# Nanobody substitutions against a Rhizophagus NYN domain-containing protein

Target, an NYN domain-containing protein from Rhizophagus: MATVNEGLLRIGNWIIMFDLGATALRRSYGSHSRAYQDISQIMAYYGFVRIQYSVYRHPTGCPLMIACAAIINIRGLHWTAGNFQGNPHVREIRIAIQRSQAMVMTPFVRGGPLPFIPLW

Starting nanobody, numbered sequentially along the chain: EVQLVESGGGLVQAGGSLRLSCAASGSISSIYLAGWYRQAPGKQRVVVASINSGGKTAYSNSVKGRFTISRDNAKNTVYLQMNSLKPEDTAVYYCWLLDGDYRLYWGQGTQVTVSS

A model of the two together, with the target as the first chain:
Amino acid sequence: MATVNEGLLRIGNWIIMFDLGATALRRSYGSHSRAYQDISQIMAYYGFVRIQYSVYRHPTGCPLMIACAAIINIRGLHWTAGNFQGNPHVREIRIAIQRSQAMVMTPFVRGGPLPFIPLW
Amino acid sequence: EVQLVESGGGLVQAGGSLRLSCAASGSISSIYLAGWYRQAPGKQRVVVASINSGGKTAYSNSVKGRFTISRDNAKNTVYLQMNSLKPEDTAVYYCWLLDGDYRLYWGQGTQVTVSS
């Protein structure tokens, strides 16, 4: 925990990348657009700006823990942990400082444990 | 509901000091991470300093050596001691915190103006 807490203080222009199961969301809820809206609202609240359709970046830098907190709040949305006939609503979500190395958060948003923080 | 109240801002001459305080009121589980950001007119918000539950700190390069963040867990209060102030430090300073449930709270801001 002490090492995890210290890594969470690292300031960086963190990138959050995700991939949603749009078809699964439409089958479960009739639409997938609300899911993108929910994520957009959380990202903006935590200071992230969209740079591509499913990619957000913190433009001025923040502690890694802020990026983790955004994903924790995404996990709290009613639709994130679910699936439709085994097809998950969140197929992938990651935090990275550079796109070449990422902290995989996918199992966490599906209700699993918080993963280890990479040595960046 | 948790509310954050900043205080300690004001007008100060270059080279001077100010101490900002941020008190959390209401029911809060714990302070897991807290910090300050600032926003100058026409500029984006930038992180100034942060402090975790174990007392470790991080600072932006622009304030290292001049600003010190600290916390008083008994009072649920976070402080920013600002020394050797420069006109470039003029901004609205906002505190923020993450509680033990990773909910983010923001203060309403306190103006700091540094005159030359």

All structures and binding effects described here were predicted by computation, and none was measured.

## N52S

In the starting nanobody, N52 of CDR2 rested against target L9. Serine was predicted to be harmless but offered no gain, so the starting design remained the incumbent. S52 still met L9, suggesting that this contact did not need the asparagine amide.

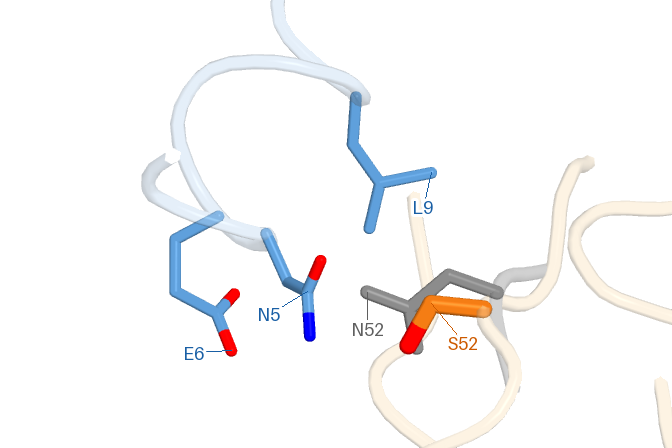
N52S near target N5, E6 and L9, with the old side chain gray, the new one orange and target residues blue. Throughout, dashed lines are the polar contacts of just the one model drawn; the discussion ignores those that don't recur across predictions.

## L33Q

Glutamine replaced CDR1 residue L33, which lay against target P63 and M65. Computed binding fell sharply, and leucine stayed. The variant could not be placed reliably on the target. A polar amide probably made a poor partner for these nonpolar side chains.

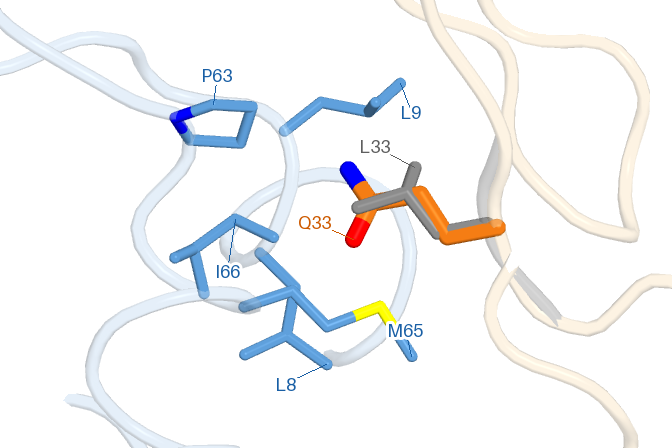
L33Q laid onto the earlier design's pose, near target L8, L9, P63, M65 and I66.

## Y102L and L104A

This variant shortened two CDR3 side chains. Y102 touched target M65 and I72 and made backbone hydrogen bonds to Y46 and N73. L104 engaged target Y45 and Y46 through both packing and backbone hydrogen bonds. The pair was predicted to be very damaging and was dropped. No dependable binding arrangement emerged. Lost hydrophobic surface was a plausible cause, though this variant could not apportion the blame.

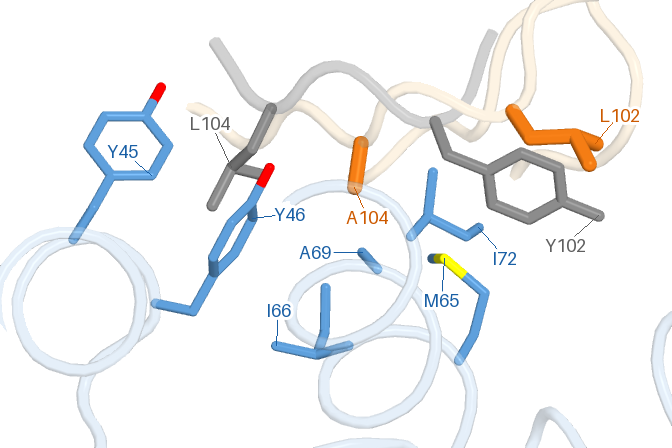
Y102L and L104A with target Y45, Y46, M65, I66, A69 and I72.

## T57E

T57 in CDR2, which only grazed target L9, became glutamate. Computed binding was essentially unchanged, and the incumbent stood. E57 found no lasting partner, and nanobody Y32 lost its hydrogen bond to target N5. Position 57 seemed peripheral enough to accept a charge.

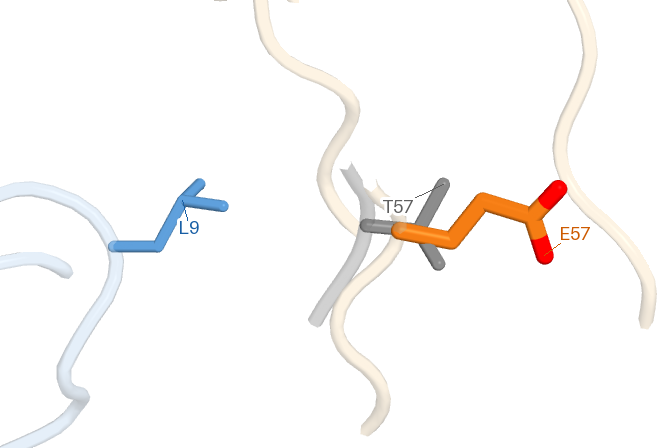
T57E beside target L9.

## Y102L

Here leucine alone replaced Y102, the nanobody's contact with target M65 and I72. The substitution was expected to hurt badly and was not kept. The complex had no reliable geometry. Although leucine can make the same backbone hydrogen bonds, it probably could not cover the surface that the tyrosine ring did.

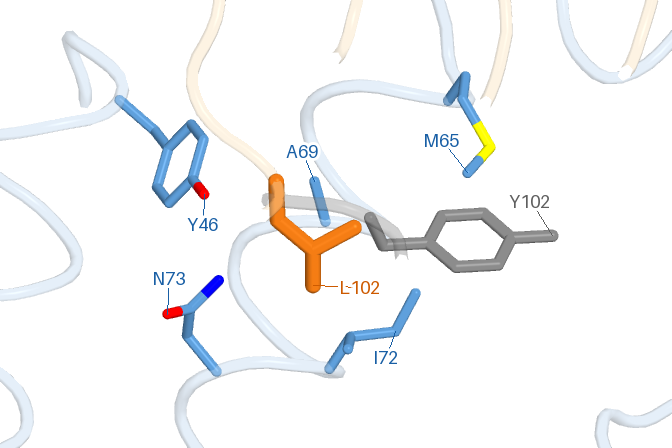
Y102L among target Y46, M65, A69, I72 and N73.

## L98G and Y102W

In CDR3, glycine replaced L98, which touched target M65 and A69, while tryptophan replaced Y102 against target M65 and I72. Computed binding went down, and both substitutions were discarded. The variant's position on the target was uncertain. Glycine may have left a gap or loosened the loop, or tryptophan may have fitted poorly; neither was tested alone.

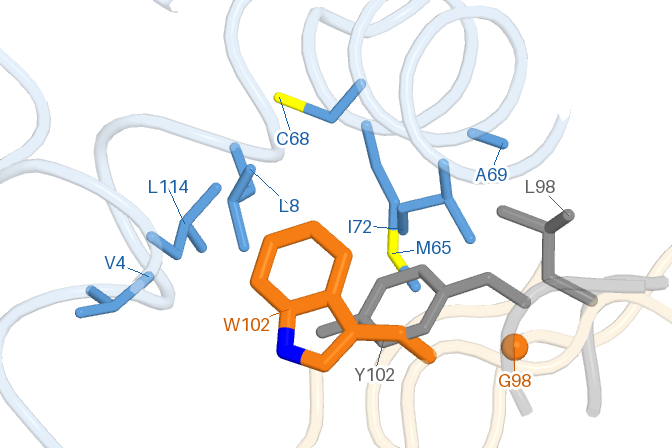
L98G and Y102W with target residues including M65, C68, A69 and I72.

## D101Y

D101 in CDR3 had no persistent contact with the target. Tyrosine there was predicted to be helpful, and this variant became the incumbent. Y101 had no stable partner either. Elsewhere, nanobody Y32 lost its hydrogen bond to target N5, and nanobody K56 and W106 stopped packing against target E6 and Y45, respectively. The contacts did not explain the gain.

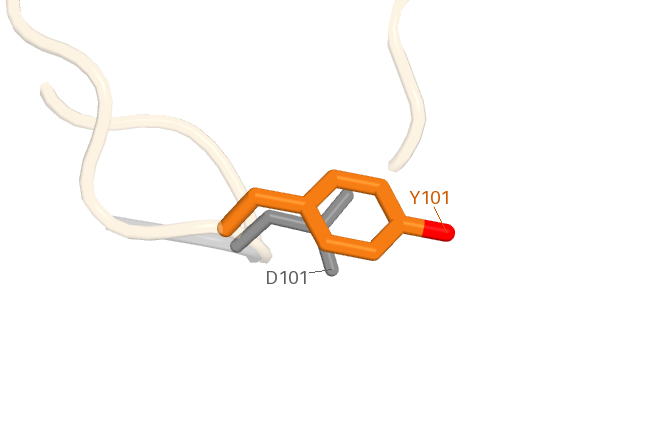
D101Y, with no target residue near enough to be drawn.

## L98H

Nanobody L98, now nestled against target M65, I66 and A69, was changed to histidine. The prediction was a large loss of binding, so L98 was retained. No trustworthy placement was found. A flat, polar imidazole probably suited this hydrophobic helix face much less than leucine did.

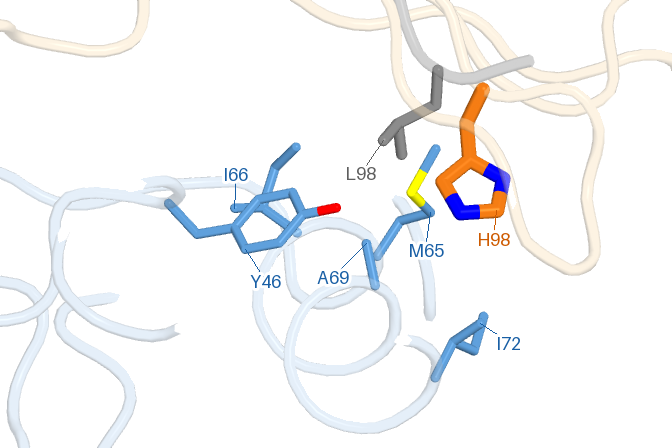
L98H with target Y46, M65, I66, A69 and I72.

## L33N

Asparagine took the place of nanobody L33 against target P63 and M65. It was predicted to be severely harmful, leaving the incumbent in place. As with glutamine, the binding geometry was unresolved. Asparagine is not much smaller than leucine, so the two results pointed to polarity as the likely problem.

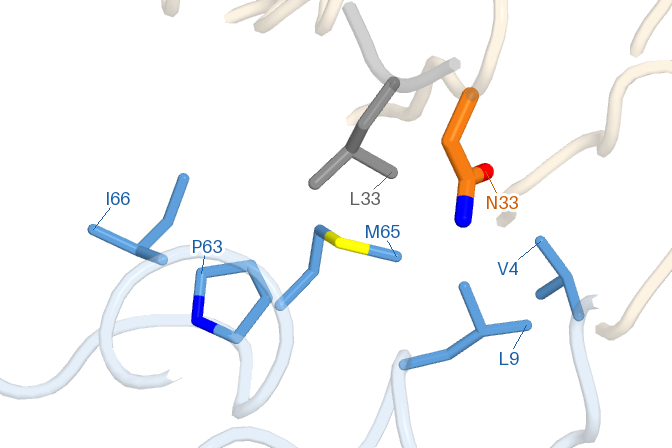
L33N near target V4, L9, P63, M65 and I66.

## G54D and W96F

Aspartate replaced CDR2 residue G54, which had no regular target partner, and phenylalanine replaced CDR3 residue W96, which pressed against target P63 and I66. Computed binding rose greatly, and both entered the incumbent.

D54 only brushed target V4, and F96 only brushed target I66. Nanobody K56 regained its contact with target E6, while nanobody Y102 lost target M65. The smaller ring may have let neighbouring residues settle better, but the contacts gave no clear explanation, and neither substitution could be credited separately.

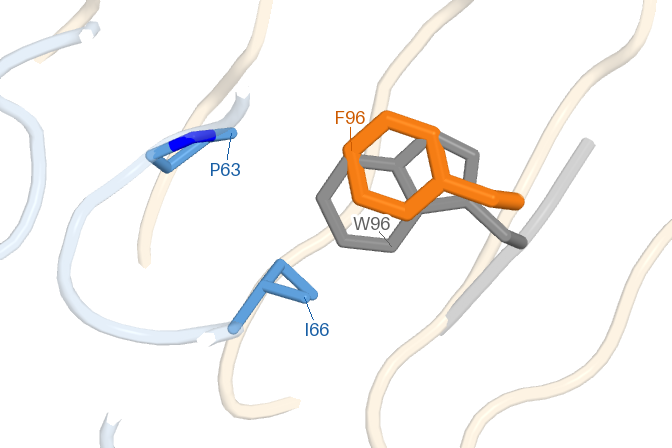
W96F beside target P63 and I66.

## K56T

K56 in CDR2 lay against target E6 and formed a salt bridge with it. Threonine was expected to hurt, and lysine was kept. T56 touched target E6 and L9; nanobody D54 gained a hydrogen bond to target N5, and nanobody N52 lost contact with target V4. The new contacts apparently did not make up for the missing charge pair.

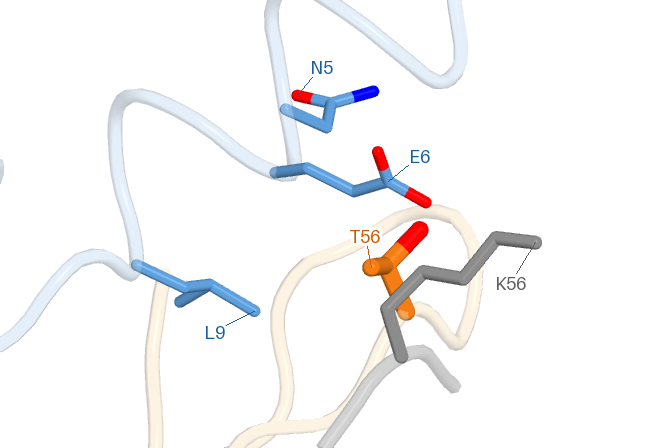
K56T with target N5, E6 and L9.

## Y32P

Proline was introduced at CDR1 residue Y32, which leaned on target M65. The substitution was predicted to be advantageous and was carried forward. P32 scarcely reached M65, but nanobody Y102 recovered its contact with that residue. The salt bridge from nanobody K56 to target E6 disappeared. Proline may have stiffened CDR1 or made room for CDR3 around the methionine.

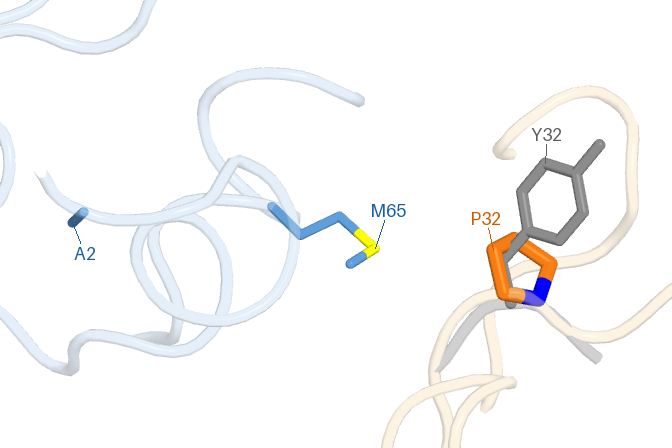
Y32P near target A2 and M65.

## L33F and L104K

Nanobody L33, touching target P63, M65 and I66, became phenylalanine. Nanobody L104, which lay on target Y46 and made a backbone hydrogen bond to Y45, became lysine. Together they drove computed binding far down, and the incumbent was unchanged. No convincing complex resulted. Crowding at 33 and a charge in nonpolar surroundings at 104 were both possible causes.

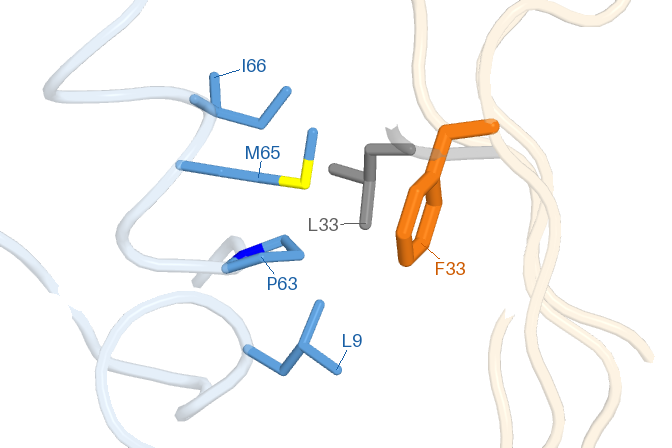
L33F with target L9, P63, M65 and I66.

## Y102E

Nanobody Y102 now covered target M65, A69 and I72, with backbone hydrogen bonds to Y46 and N73. Glutamate was predicted to be highly damaging and was rejected. E102 kept its contacts with Y46, A69 and I72 but lost M65 and N73.

Nanobody V47 gained target P63, whereas nanobody L98 lost target I66 and framework Y37 lost its hydrogen bond to the backbone of target G61. The likely costs were reduced coverage and a carboxylate against a hydrophobic patch.

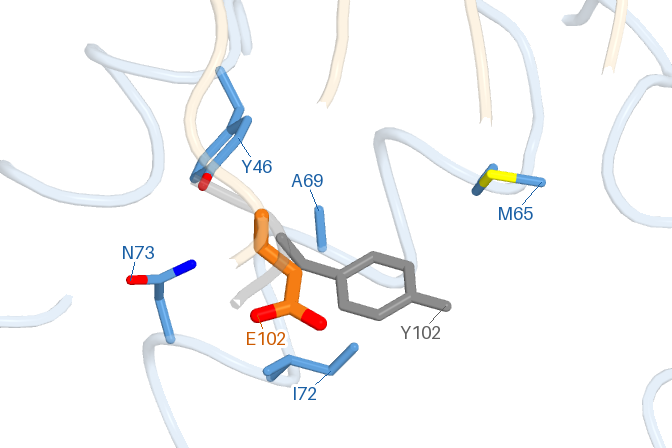
Y102E among target Y46, M65, A69, I72 and N73.

## L104A

Nanobody L104, the partner of target Y45 and Y46, was trimmed to alanine on its own. Computed binding declined, so leucine remained. A104 still touched Y46 and made backbone hydrogen bonds to both tyrosines, but the bond from nanobody Y37 to target G61 was lost. Leucine's bulk probably contributed something that backbone bonding could not replace.

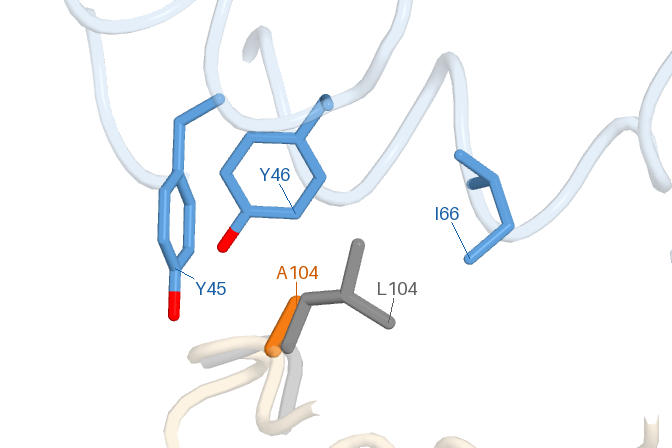
L104A beside target Y45, Y46 and I66.

## Y101N and Y102L

Asparagine replaced nanobody Y101, which skimmed target I72 and N73, and leucine replaced Y102 over target M65, A69 and I72. The combination was predicted to be harmful and was not adopted.

N101 grazed I72, while L102 preserved the backbone hydrogen bonds and the A69 and I72 contacts but missed M65. Nanobody V47 moved from target I11 to P63, nanobody K56 regained its salt bridge to target E6, and nanobody W106 met target Y45 again. Nanobody Y37 lost its bond to target G61. The decline fitted the earlier Y102L result, though Y101N may also have contributed.

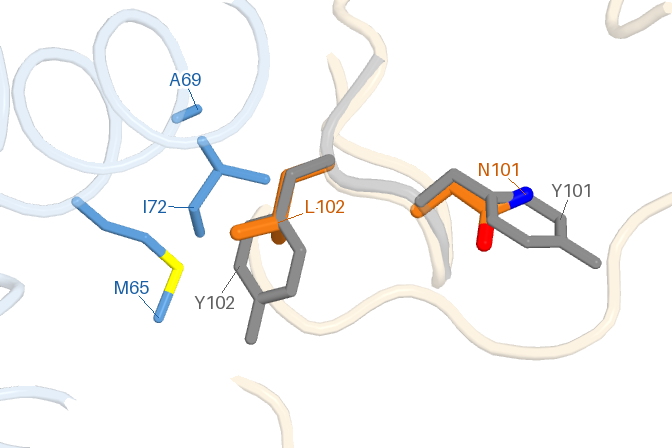
Y101N and Y102L with target M65, A69 and I72.

## Y32P, G54D, W96F and D101Y together

The last incumbent was the best design overall. With these four substitutions, its computed binding was far above that of the start, and its interface was modelled with confidence.

Final nanobody: EVQLVESGGGLVQAGGSLRLSCAASGSISSIPLAGWYRQAPGKQRVVVASINSDGKTAYSNSVKGRFTISRDNAKNTVYLQMNSLKPEDTAVYYCFLLDGYYRLYWGQGTQVTVSS

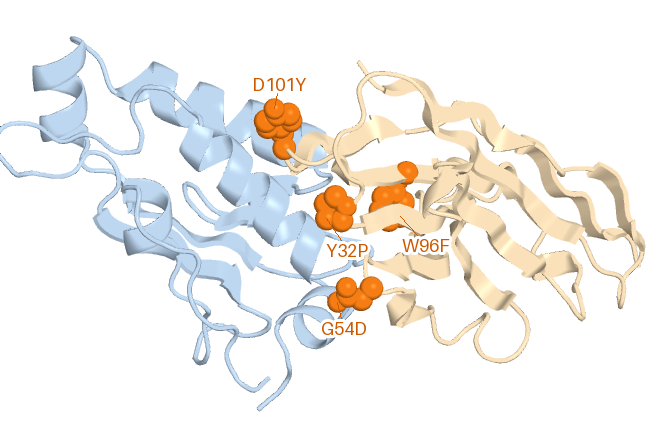
The final complex, with the target pale blue, the nanobody pale orange and side chains differing from the start as orange spheres.

The predictions favored hydrophobic coverage of target P63 and the adjoining helix face of M65, I66, A69 and I72. Nanobody L33, L98 and Y102 supplied it, with leucine preferred over polar residues at 33 and 98, and tyrosine over leucine or glutamate at 102. Leucine was also preferred over alanine at nanobody position 104, beside target Y46, while the CDR3 backbone bonded to target Y45, Y46 and N73.

Around this core, framework Y37 and Q44 to V46 held the target loop at T60 and G61, and CDR2 met target N5 and L9. The nanobody tolerated serine at 52 and glutamate at 57. Lysine was favored over threonine at 56, although its salt bridge did not persist.

The predicted gains came from beside the core: proline at 32, tyrosine at 101, and aspartate at 54 paired with phenylalanine at 96. Overall, the predictions favored exploring such neighbouring positions while avoiding polar, charged or smaller replacements for nanobody L33, L98, Y102 and L104.